# Nanobody design against spermidine synthase

The nanobody covered a patch of spermidine synthase where a beta strand ran into a short helix bearing tryptophans and aspartates. An acidic loop followed that helix, and other helical segments bordered the site. All structures and outcomes here were computed, with each effect taken from a score for the predicted interface and none confirmed by experiment.

Target sequence: MSWIVERRTTPRGELVLRRDGAHFEIISNGVFLMDTRGGESERLLVSAPLDGRTRPARVLVGGLGVGFSVAEALRHPMTSDVTVVEVEPAVIDWQRRYLASCSGDALDNPRVRVVCADLLDWLDWLDEGDERYDVICIDIDNGPQWTVMDRNASLYMGDGLALLVSRLAPDGTLAVWSASDDEAFYQRLAVAFGNPRRHLVPVERGEPDVVYLAGN

Starting nanobody: QLQLVESGGGLVQPGGSLRLSCEASGFGASNGGMGWYRQAPGKQRELVAFITKLGITTYADSVKGRFTISRDNAKNTVYLQMNSLRPEDTAIYYCAKRVFEEIRGIIVPIFYWGKGTPVTVSS

Here is the predicted structure of the unmutated complex.
């Protein structure tokens, strides 16, 4: 049996936290975003770019969700610190109040820095420093063609990819989650990075989730 | 002392042009986006144009094609060229600068505002 735990009005519309048995679901403007079931693709988003690393890694996670990605980052032996960027204060609040078990209390971990902002604004801010990330994981949209906000579309185009390249350390890796395969985006990754890969993650219904990987 | 100083406002006829400028001082590094917002009497403050340090621009639909934002990062200054001005552009124009600050353990964007420069478009 499911019921609404909280409903929040935000400048970007309505967010709903819904409970279904032991699981939680996050719904934005009536569109299902994610839930606490499974989590395979969210964990792969982080573990794939970290796989095989032999030096400590600074990790940026774009989009907090229910916390699977940040939890996986913290579990990985090479992760030195994690910056999580989440535009919705409600999602951060819900992580602390309802979803902490999904992340292992990740937002209280001293290796985690929480940024409540638009991801593009945060990436722009970093331009002046030496702050670079060994791994950047993007999970803020349903995919490059189905963005949560119109502004996010530019992140997946040439200018946005160039910005992401500029924030990666030497030998850094970009990982992008998508609910479906986007060949045009894959080709844009090839232009920006030269040798992208994609991993298909089967789901019970519909097309598989996709994790794109691209490296410096 | 953090300060945003606007200039270039005034009275202009419909169809005319104005160029606004805003110099930011006391912010140290030049990072962060800058832009212009406006507020007409009895209305909410609304975005006019915003430019990131890397030059990515956003414009309100009502000004696209007529207004151009630019910035000089070395001078920490942002400019708004306003062409083909209309009576509905009449407002106080505020310079804004976005920086990131930690508040209660969470890093958030903070907007700093100038005092505003009035623009009046009338015959």
């Amino acid at each position: 049996m499911s019921w609404i735990v909280e409903r929040r009005t935000t400048p970007r519309g309505e967010l709903v936290l819904r409970r279904d048995g032991a699981h939680f679901e996050i719904i934005s403007n009536g569109v299902f975003l994610m839930d606490t079931r499974g989590g395979e693709s969210e964990r792969l988003l982080v573990s794939a770019p970290l796989d095989g690393r032999t030096r400590p890694a600074r990790v940026l996670v774009g989009g907090l969700g229910v916390g699977f990605s940040v939890a996986e980052a913290l579990r990985h032996p090479m992760t030195s610190d994690v910056t999580v960027v989440e535009v919705e204060p409600a999602v951060i609040d819900w992580q602390r109040r309802y979803l902490a078990s999904c992340s292992g209390d990740a937002l209280d971990n001293p290796r985690v820095r929480v940024v409540c902002a638009d991801l593009l604004d945060w990436l722009d801010w970093l331009d002046e420093g030496d702050e670079r990330y060994d791994v950047i994981c993007i999970d803020i949209d349903n995919g490059p063609q189905w963005t949560v906000m119109d502004r996010n579309a530019s992140l997946y185009m040439g200018d946005g990819l160039a910005l992401l390249v500029s924030r990666l350390a030497p030998d850094g890796t970009l990982a992008v989650w998508s609910a479906s395969d986007d060949e045009a985006f894959y080709q844009r990754l090839a232009v920006a990075f030269g040798n992208p890969r994609r991993h298909l993650v089967p789901v019970e219904r519909g097309e598989p989730d996709v994790v794109y990987l691209a490296g410096n | 002392q953090l300060q945003l100083v606007e200039s270039g406002g005034g009275l202009v006829q419909p169809g005319g042009s104005l160029r606004l400028s805003c110099e930011a001082s006391g912010f140290g590094a030049s990072n962060g986006g800058m832009g212009w917002y406006r507020q007409a009497p009895g209305k909410q403050r609304e975005l006019v144009a915003f430019i990131t340090k890397l030059g990515i621009t956003t414009y309100a639909d009502s000004v696209k094609g007529r207004f151009t934002i630019s910035r000089d990062n070395a001078k920490n200054t942002v400019y708004l060229q306003m062409n083909s001005l209309r009576p509905e552009d009449t407002a106080i124009y505020y310079c804004a600068k976005r920086v990131f600050e930690e508040i209660r353990g969470i890093i958030v964007p903070i907007f700093y505002w100038g005092k505003g420069t009035p623009v009046t478009v009338s015959s």

Numbering ran sequentially along each chain, without an antibody scheme. In the starting model, binder CDR1 touched target Trp125 and CDR2 met target Asp124, while CDR3 lay across the helix and paired with the target backbone at Val114 and Cys116. Each round was compared with the parent sequence, meaning the best design up to that point.

## 1. Thr52 to Leu

Mutating binder Thr52 to Leu in CDR2 gave a design that was superior by the score. Threonine had rested against target Asp124. Leucine kept that contact and also reached target Leu120, as did binder Ile56. The longer, nonpolar side chain probably covered this hydrophobic spot better, and the variant became the parent sequence.

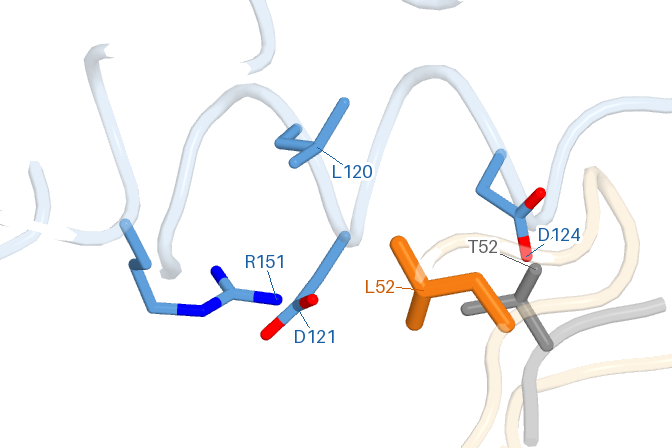
Thr52 to Leu, with the old side chain in gray, the new one in orange, and target Leu120, Asp121, Asp124 and Arg151 in blue. The close-ups each come from a single predicted structure, whose polar contacts are dashed; a bond that most other predictions lack is treated as absent in the text.

## 2. Lys53 to Arg

Binder Lys53 to Arg, also in CDR2, left the score about level. Both residues hydrogen bonded to target Asp124 and Leu126 and formed a salt bridge with Asp127, and both placed a positive charge near target Arg167. Arginine added a hydrogen bond to the Asp124 backbone, which apparently mattered little with the charge pattern unchanged. Lysine stayed.

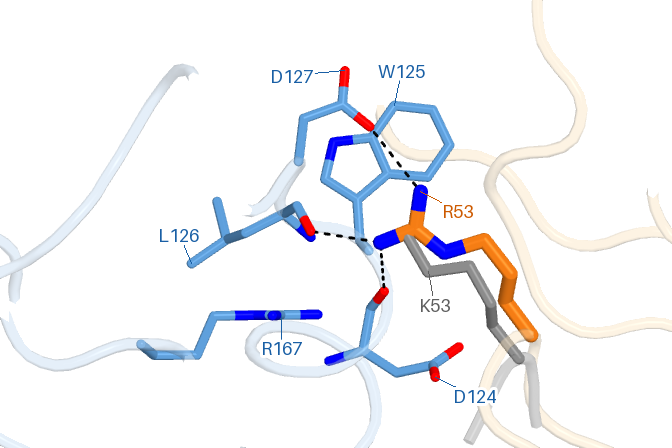
Lys53 to Arg beside target Asp124, Leu126, Asp127 and Arg167.

## 3. Gly105 to Tyr and Pro109 to Ala

Together, the CDR3 mutations Gly105 to Tyr and Pro109 to Ala were inferior by the score and were dropped. Tyrosine only grazed target Val114, as glycine had, and alanine lost proline's faint contact with target Ala117. Binder Ile106 also came away from Val114, although binder Ile56 gained contact with target Asp159. Replacing a flexible glycine or a rigid proline could have altered the loop's shape, but their effects could not be separated.

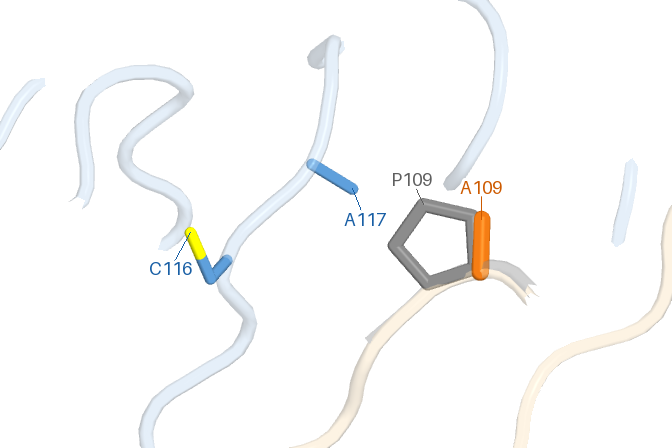
Pro109 to Ala near target Cys116 and Ala117.

## 4. Gly32 to Thr and Ile107 to Leu

A binder carrying Gly32 to Thr in CDR1 and Ile107 to Leu in CDR3 proved inferior by the score. Threonine settled against target Trp125, which glycine had only brushed. Leucine preserved isoleucine's packing with target Arg113, Val115 and Trp122, along with the backbone hydrogen bonds to the strand. These contacts did not explain the decline, and neither mutation was kept.

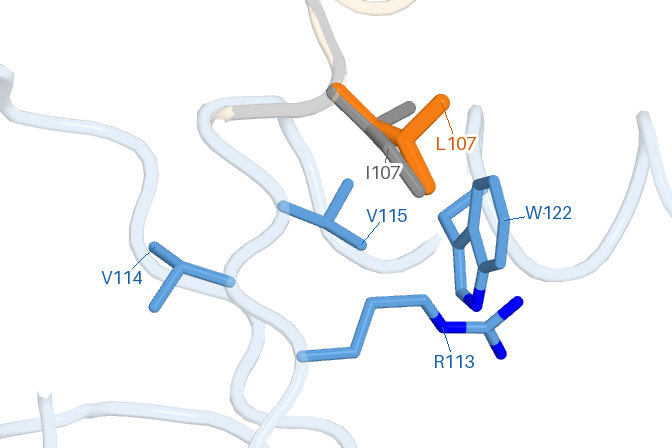
Ile107 to Leu against target Arg113, Val114, Val115 and Trp122.

## 5. Phe100 to Trp

Binder Phe100 to Trp in CDR3 was far inferior by the score. Phenylalanine had bridged the target's strand and helix, touching Val115, Ala117, Asp121, Trp122 and Trp125. Tryptophan lost Val115 from that set, and binder Ile56 lost its contact with target Leu120. The larger ring system seemed to fit poorly in a space that suited a phenyl ring, so Phe100 remained.

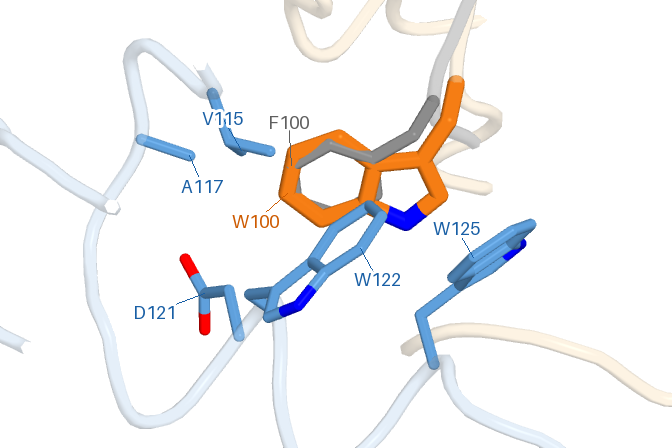
Phe100 to Trp among target Val115, Ala117, Asp121, Trp122 and Trp125.

## 6. Arg98 to Met

With Arg98 to Met in CDR3, the binder was superior by the score and became the parent sequence. Methionine gave up arginine's salt bridge with target Asp121 but still lay against that residue. Elsewhere, binder Thr58 gained a hydrogen bond to target Arg151, and binder Pro109 closed onto target Ala117.

A salt bridge at an interface has to repay the cost of stripping water from its charges. This one may not have done so, particularly since the starting model had also placed Arg98 near the like charge of target Arg151.

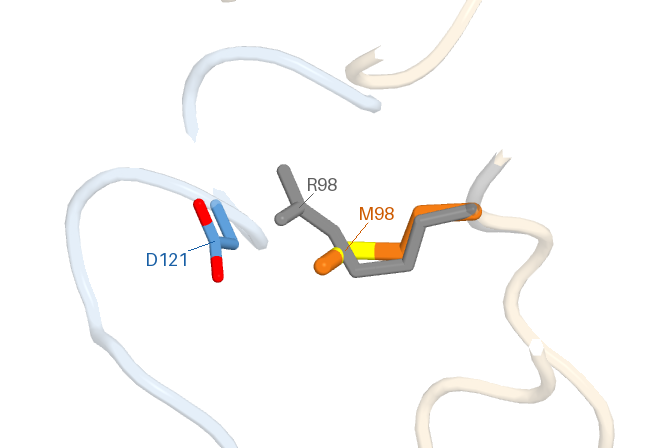
Arg98 to Met next to target Asp121.

## 7. Gly32 to Glu

The CDR1 mutation Gly32 to Glu was inferior by the score and was set aside. Glycine had lightly touched target Asp124 and Trp125, whereas glutamate found no stable partner. Binder Lys53 gained contacts with those target residues, but binder Asn31 lost its hydrogen bond to target Asp127, and binder Ile56 left target Ser154. Added bulk may have displaced the loop, with a negative charge also ill suited to this acidic surface.

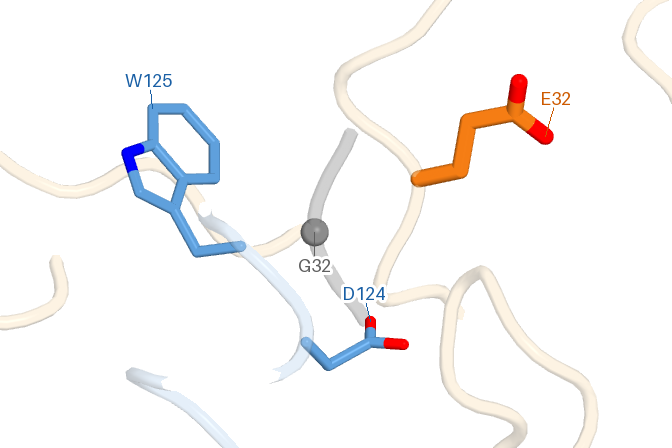
Gly32 to Glu near target Asp124 and Trp125.

## 8. Gly32 to Pro

Changing binder Gly32 to Pro also produced an inferior design by the score. Proline made fuller contact with target Trp125, yet binder Asn31 and Ile56 again lost their respective links to target Asp127 and Ser154. The same losses from such different side chains suggested that glycine's small size or backbone freedom helped seat the loop. Glycine was retained.

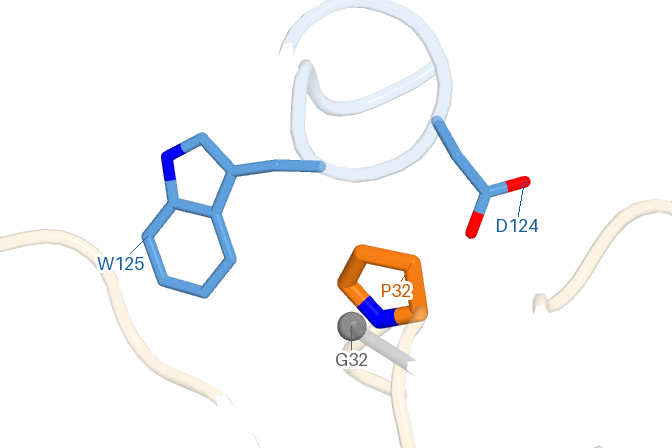
Gly32 to Pro beside target Asp124 and Trp125.

## 9. Met98 to Asn

Binder Met98 to Asn came out inferior by the score. Methionine had packed against target Asp121, while the shorter asparagine only skimmed Asp121 and Trp125. Read alongside round 6, this suggested that a neutral residue was not enough and that nonpolar bulk also mattered. The parent sequence kept Met98.

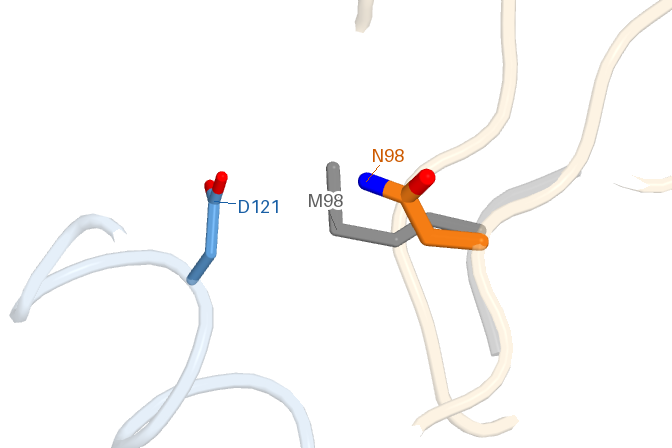
Met98 to Asn next to target Asp121.

## 10. Ile106 to Met

The CDR3 mutation Ile106 to Met was comparable to the parent sequence by the score. Methionine maintained the contacts with target Val114 and Cys116 and extended to target Ile92. The extra reach may have been offset by the cost of ordering a more flexible side chain. Isoleucine stayed in place.

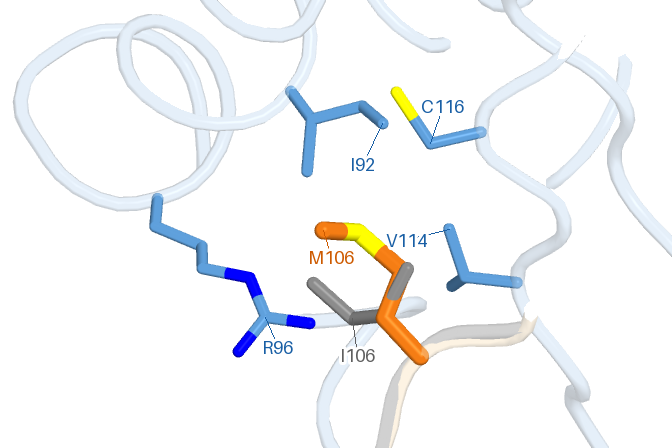
Ile106 to Met with target Ile92, Arg96, Val114 and Cys116.

## 11. Asn31 to Arg and Leu54 to Ala

Combining Asn31 to Arg in CDR1 with Leu54 to Ala in CDR2 made the binder superior by the score, and both were carried forward. Arginine preserved asparagine's packing against target Trp125 and the hydrogen bond to its backbone. In place of a hydrogen bond to target Asp127, it lay along that residue and formed salt bridges with both Asp127 and Asp130.

Alanine kept the backbone hydrogen bond to target Asp124 but no longer reached target Leu163. Binder Lys53 lost its salt bridge to Asp127, and binder Ile56 its contact with target Ser154. Charge pairing with the acidic loop was a plausible source of the gain, though neither mutation was tested alone.

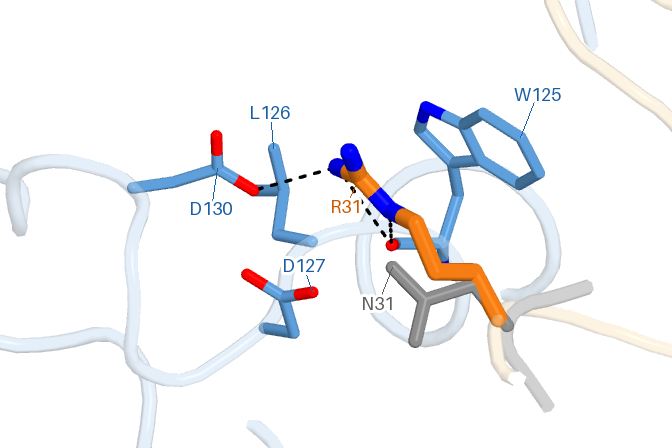
Asn31 to Arg alongside target Trp125, Leu126, Asp127 and Asp130.

## 12. Met98 to Ile

Binder Met98 to Ile made essentially no difference to the score. Isoleucine leaned on target Asp121 just as methionine had, consistent with a position that accepted nonpolar side chains of this size, whether branched or straight. The parent sequence was unchanged.

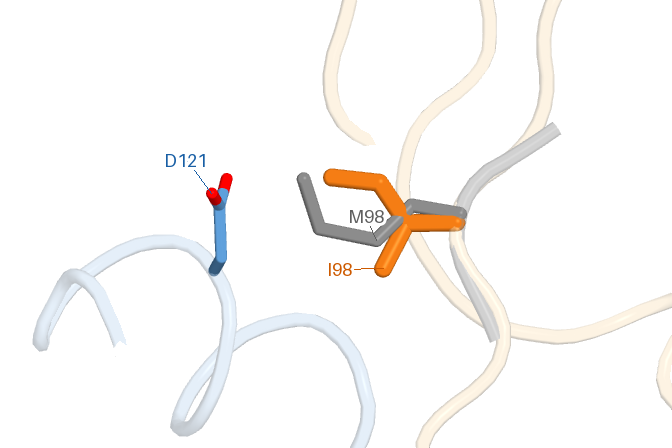
Met98 to Ile against target Asp121.

## 13. Ala54 to Tyr

After Ala54 to Tyr in CDR2, the design was about even with the parent sequence by the score. Tyrosine retained the backbone hydrogen bond to target Asp124, touched target Ala162 and Leu163, and hydrogen bonded to the Ala162 backbone. Meanwhile, binder Arg31 lost its salt bridge with target Asp127. The gains and the loss may have cancelled, and alanine was kept.

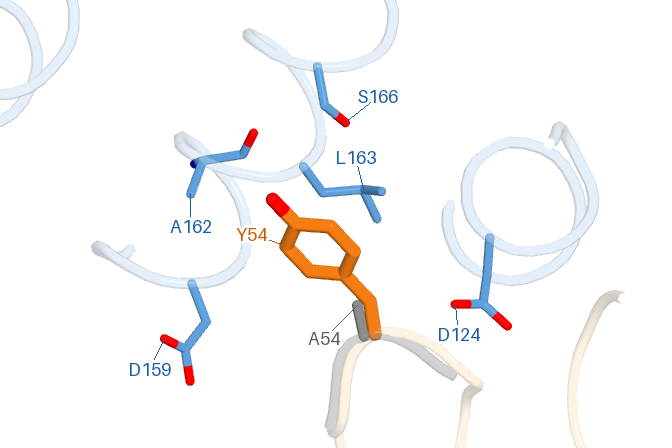
Ala54 to Tyr near target Asp124, Asp159, Ala162, Leu163 and Ser166.

## 14. Arg31 to Ser and Phe100 to Ile

The binder mutations Arg31 to Ser and Phe100 to Ile were jointly inferior by the score. Serine lost the salt bridges to target Asp127 and Asp130 and scarcely reached Trp125. Isoleucine still met target Trp122 and Trp125 but gave up Val115, Ala117 and Asp121, while binder Ile106 lifted off target Val114 and Cys116.

Binder Lys53 regained its salt bridge to Asp127, though near the positive target Arg167, and binder Thr58 pressed against target Arg151. With contacts thinned at both mutated sites, neither could be singled out as the cause. Both mutations were discarded.

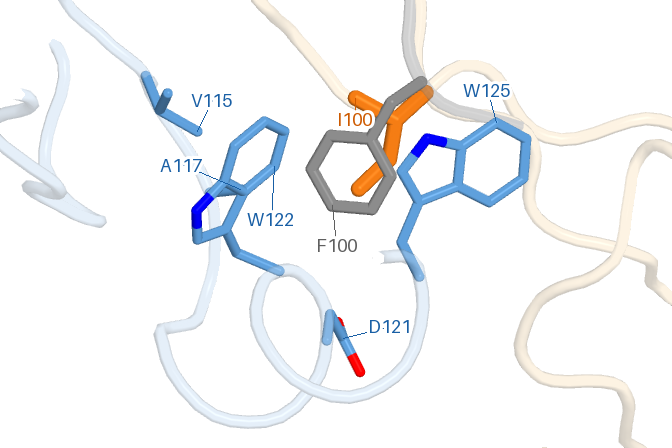
Phe100 to Ile among target Val115, Ala117, Asp121, Trp122 and Trp125.

## 15. Ile107 to Phe

Binder Ile107 to Phe scored on a par with the parent sequence and was not adopted. The ring met the same target residues, Arg113, Val115 and Trp122, and the backbone hydrogen bonds to Val114 and Cys116 persisted. Because that pairing ran through the main chain, it probably left some latitude in side-chain shape.

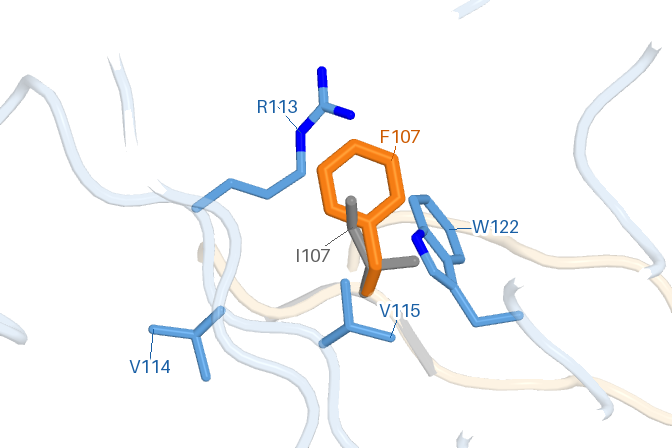
Ile107 to Phe against target Arg113, Val114, Val115 and Trp122.

## 16. Gly32 to Phe and Lys53 to Arg

Pairing binder Gly32 to Phe with Lys53 to Arg gave a design far inferior by the score, and the parent sequence stood. Despite its size, phenylalanine made only glancing contact with target Asp124 and Trp125, as glycine had. Arginine added hydrogen bonds to the target backbone at Asp124 and Leu126 and a salt bridge to Asp127, while approaching target Arg167.

The contacts did not account for so large a drop. Lys53 to Arg alone had been neutral in round 2, albeit on an earlier parent, which made the loss of glycine the likelier cause.

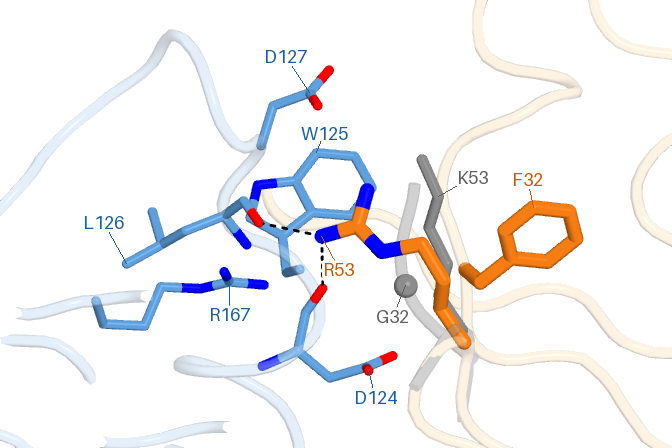
Gly32 to Phe and Lys53 to Arg with target Asp124, Trp125, Leu126, Asp127 and Arg167.

## The final design and the target's preferences

The best design came from round 11 and carried Asn31 to Arg, Thr52 to Leu, Leu54 to Ala and Arg98 to Met. It was far superior to the start by the score, and its interface was predicted with confidence.

Final nanobody: QLQLVESGGGLVQPGGSLRLSCEASGFGASRGGMGWYRQAPGKQRELVAFILKAGITTYADSVKGRFTISRDNAKNTVYLQMNSLRPEDTAIYYCAKMVFEEIRGIIVPIFYWGKGTPVTVSS

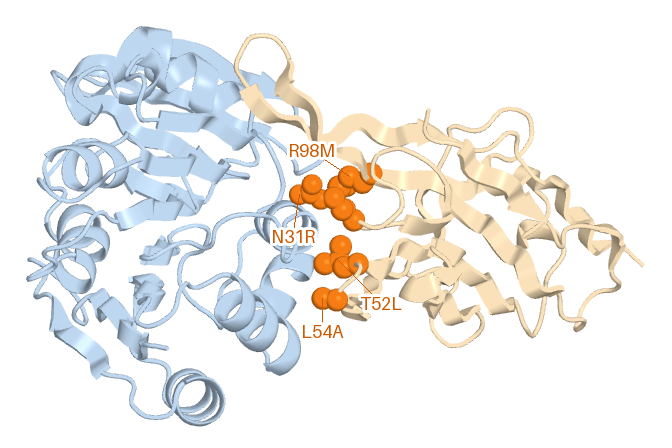
The final complex, with the target in pale blue, the binder in pale orange, and side chains that differed from the start as orange spheres.

The predictions favored a hydrophobic CDR3, with binder Phe100 set between the target's strand and its Trp122 and Trp125. Binder positions 106 and 107 lay along that strand, where isoleucine served and methionine at 106 or phenylalanine at 107 did about as well. Binder position 98 did best with methionine or isoleucine, even beside target Asp121, and binder Leu52 suited target Leu120.

Around this core, the preferred design paired binder Arg31 with target Asp127 and Asp130, although its benefit was seen only together with Ala54. Binder positions 53 and 54 held target Asp124 through their backbones and tolerated some side-chain variation. The predictions argued against replacing binder Gly32 or Phe100, placing arginine or asparagine at position 98, or combining Tyr105 with Ala109.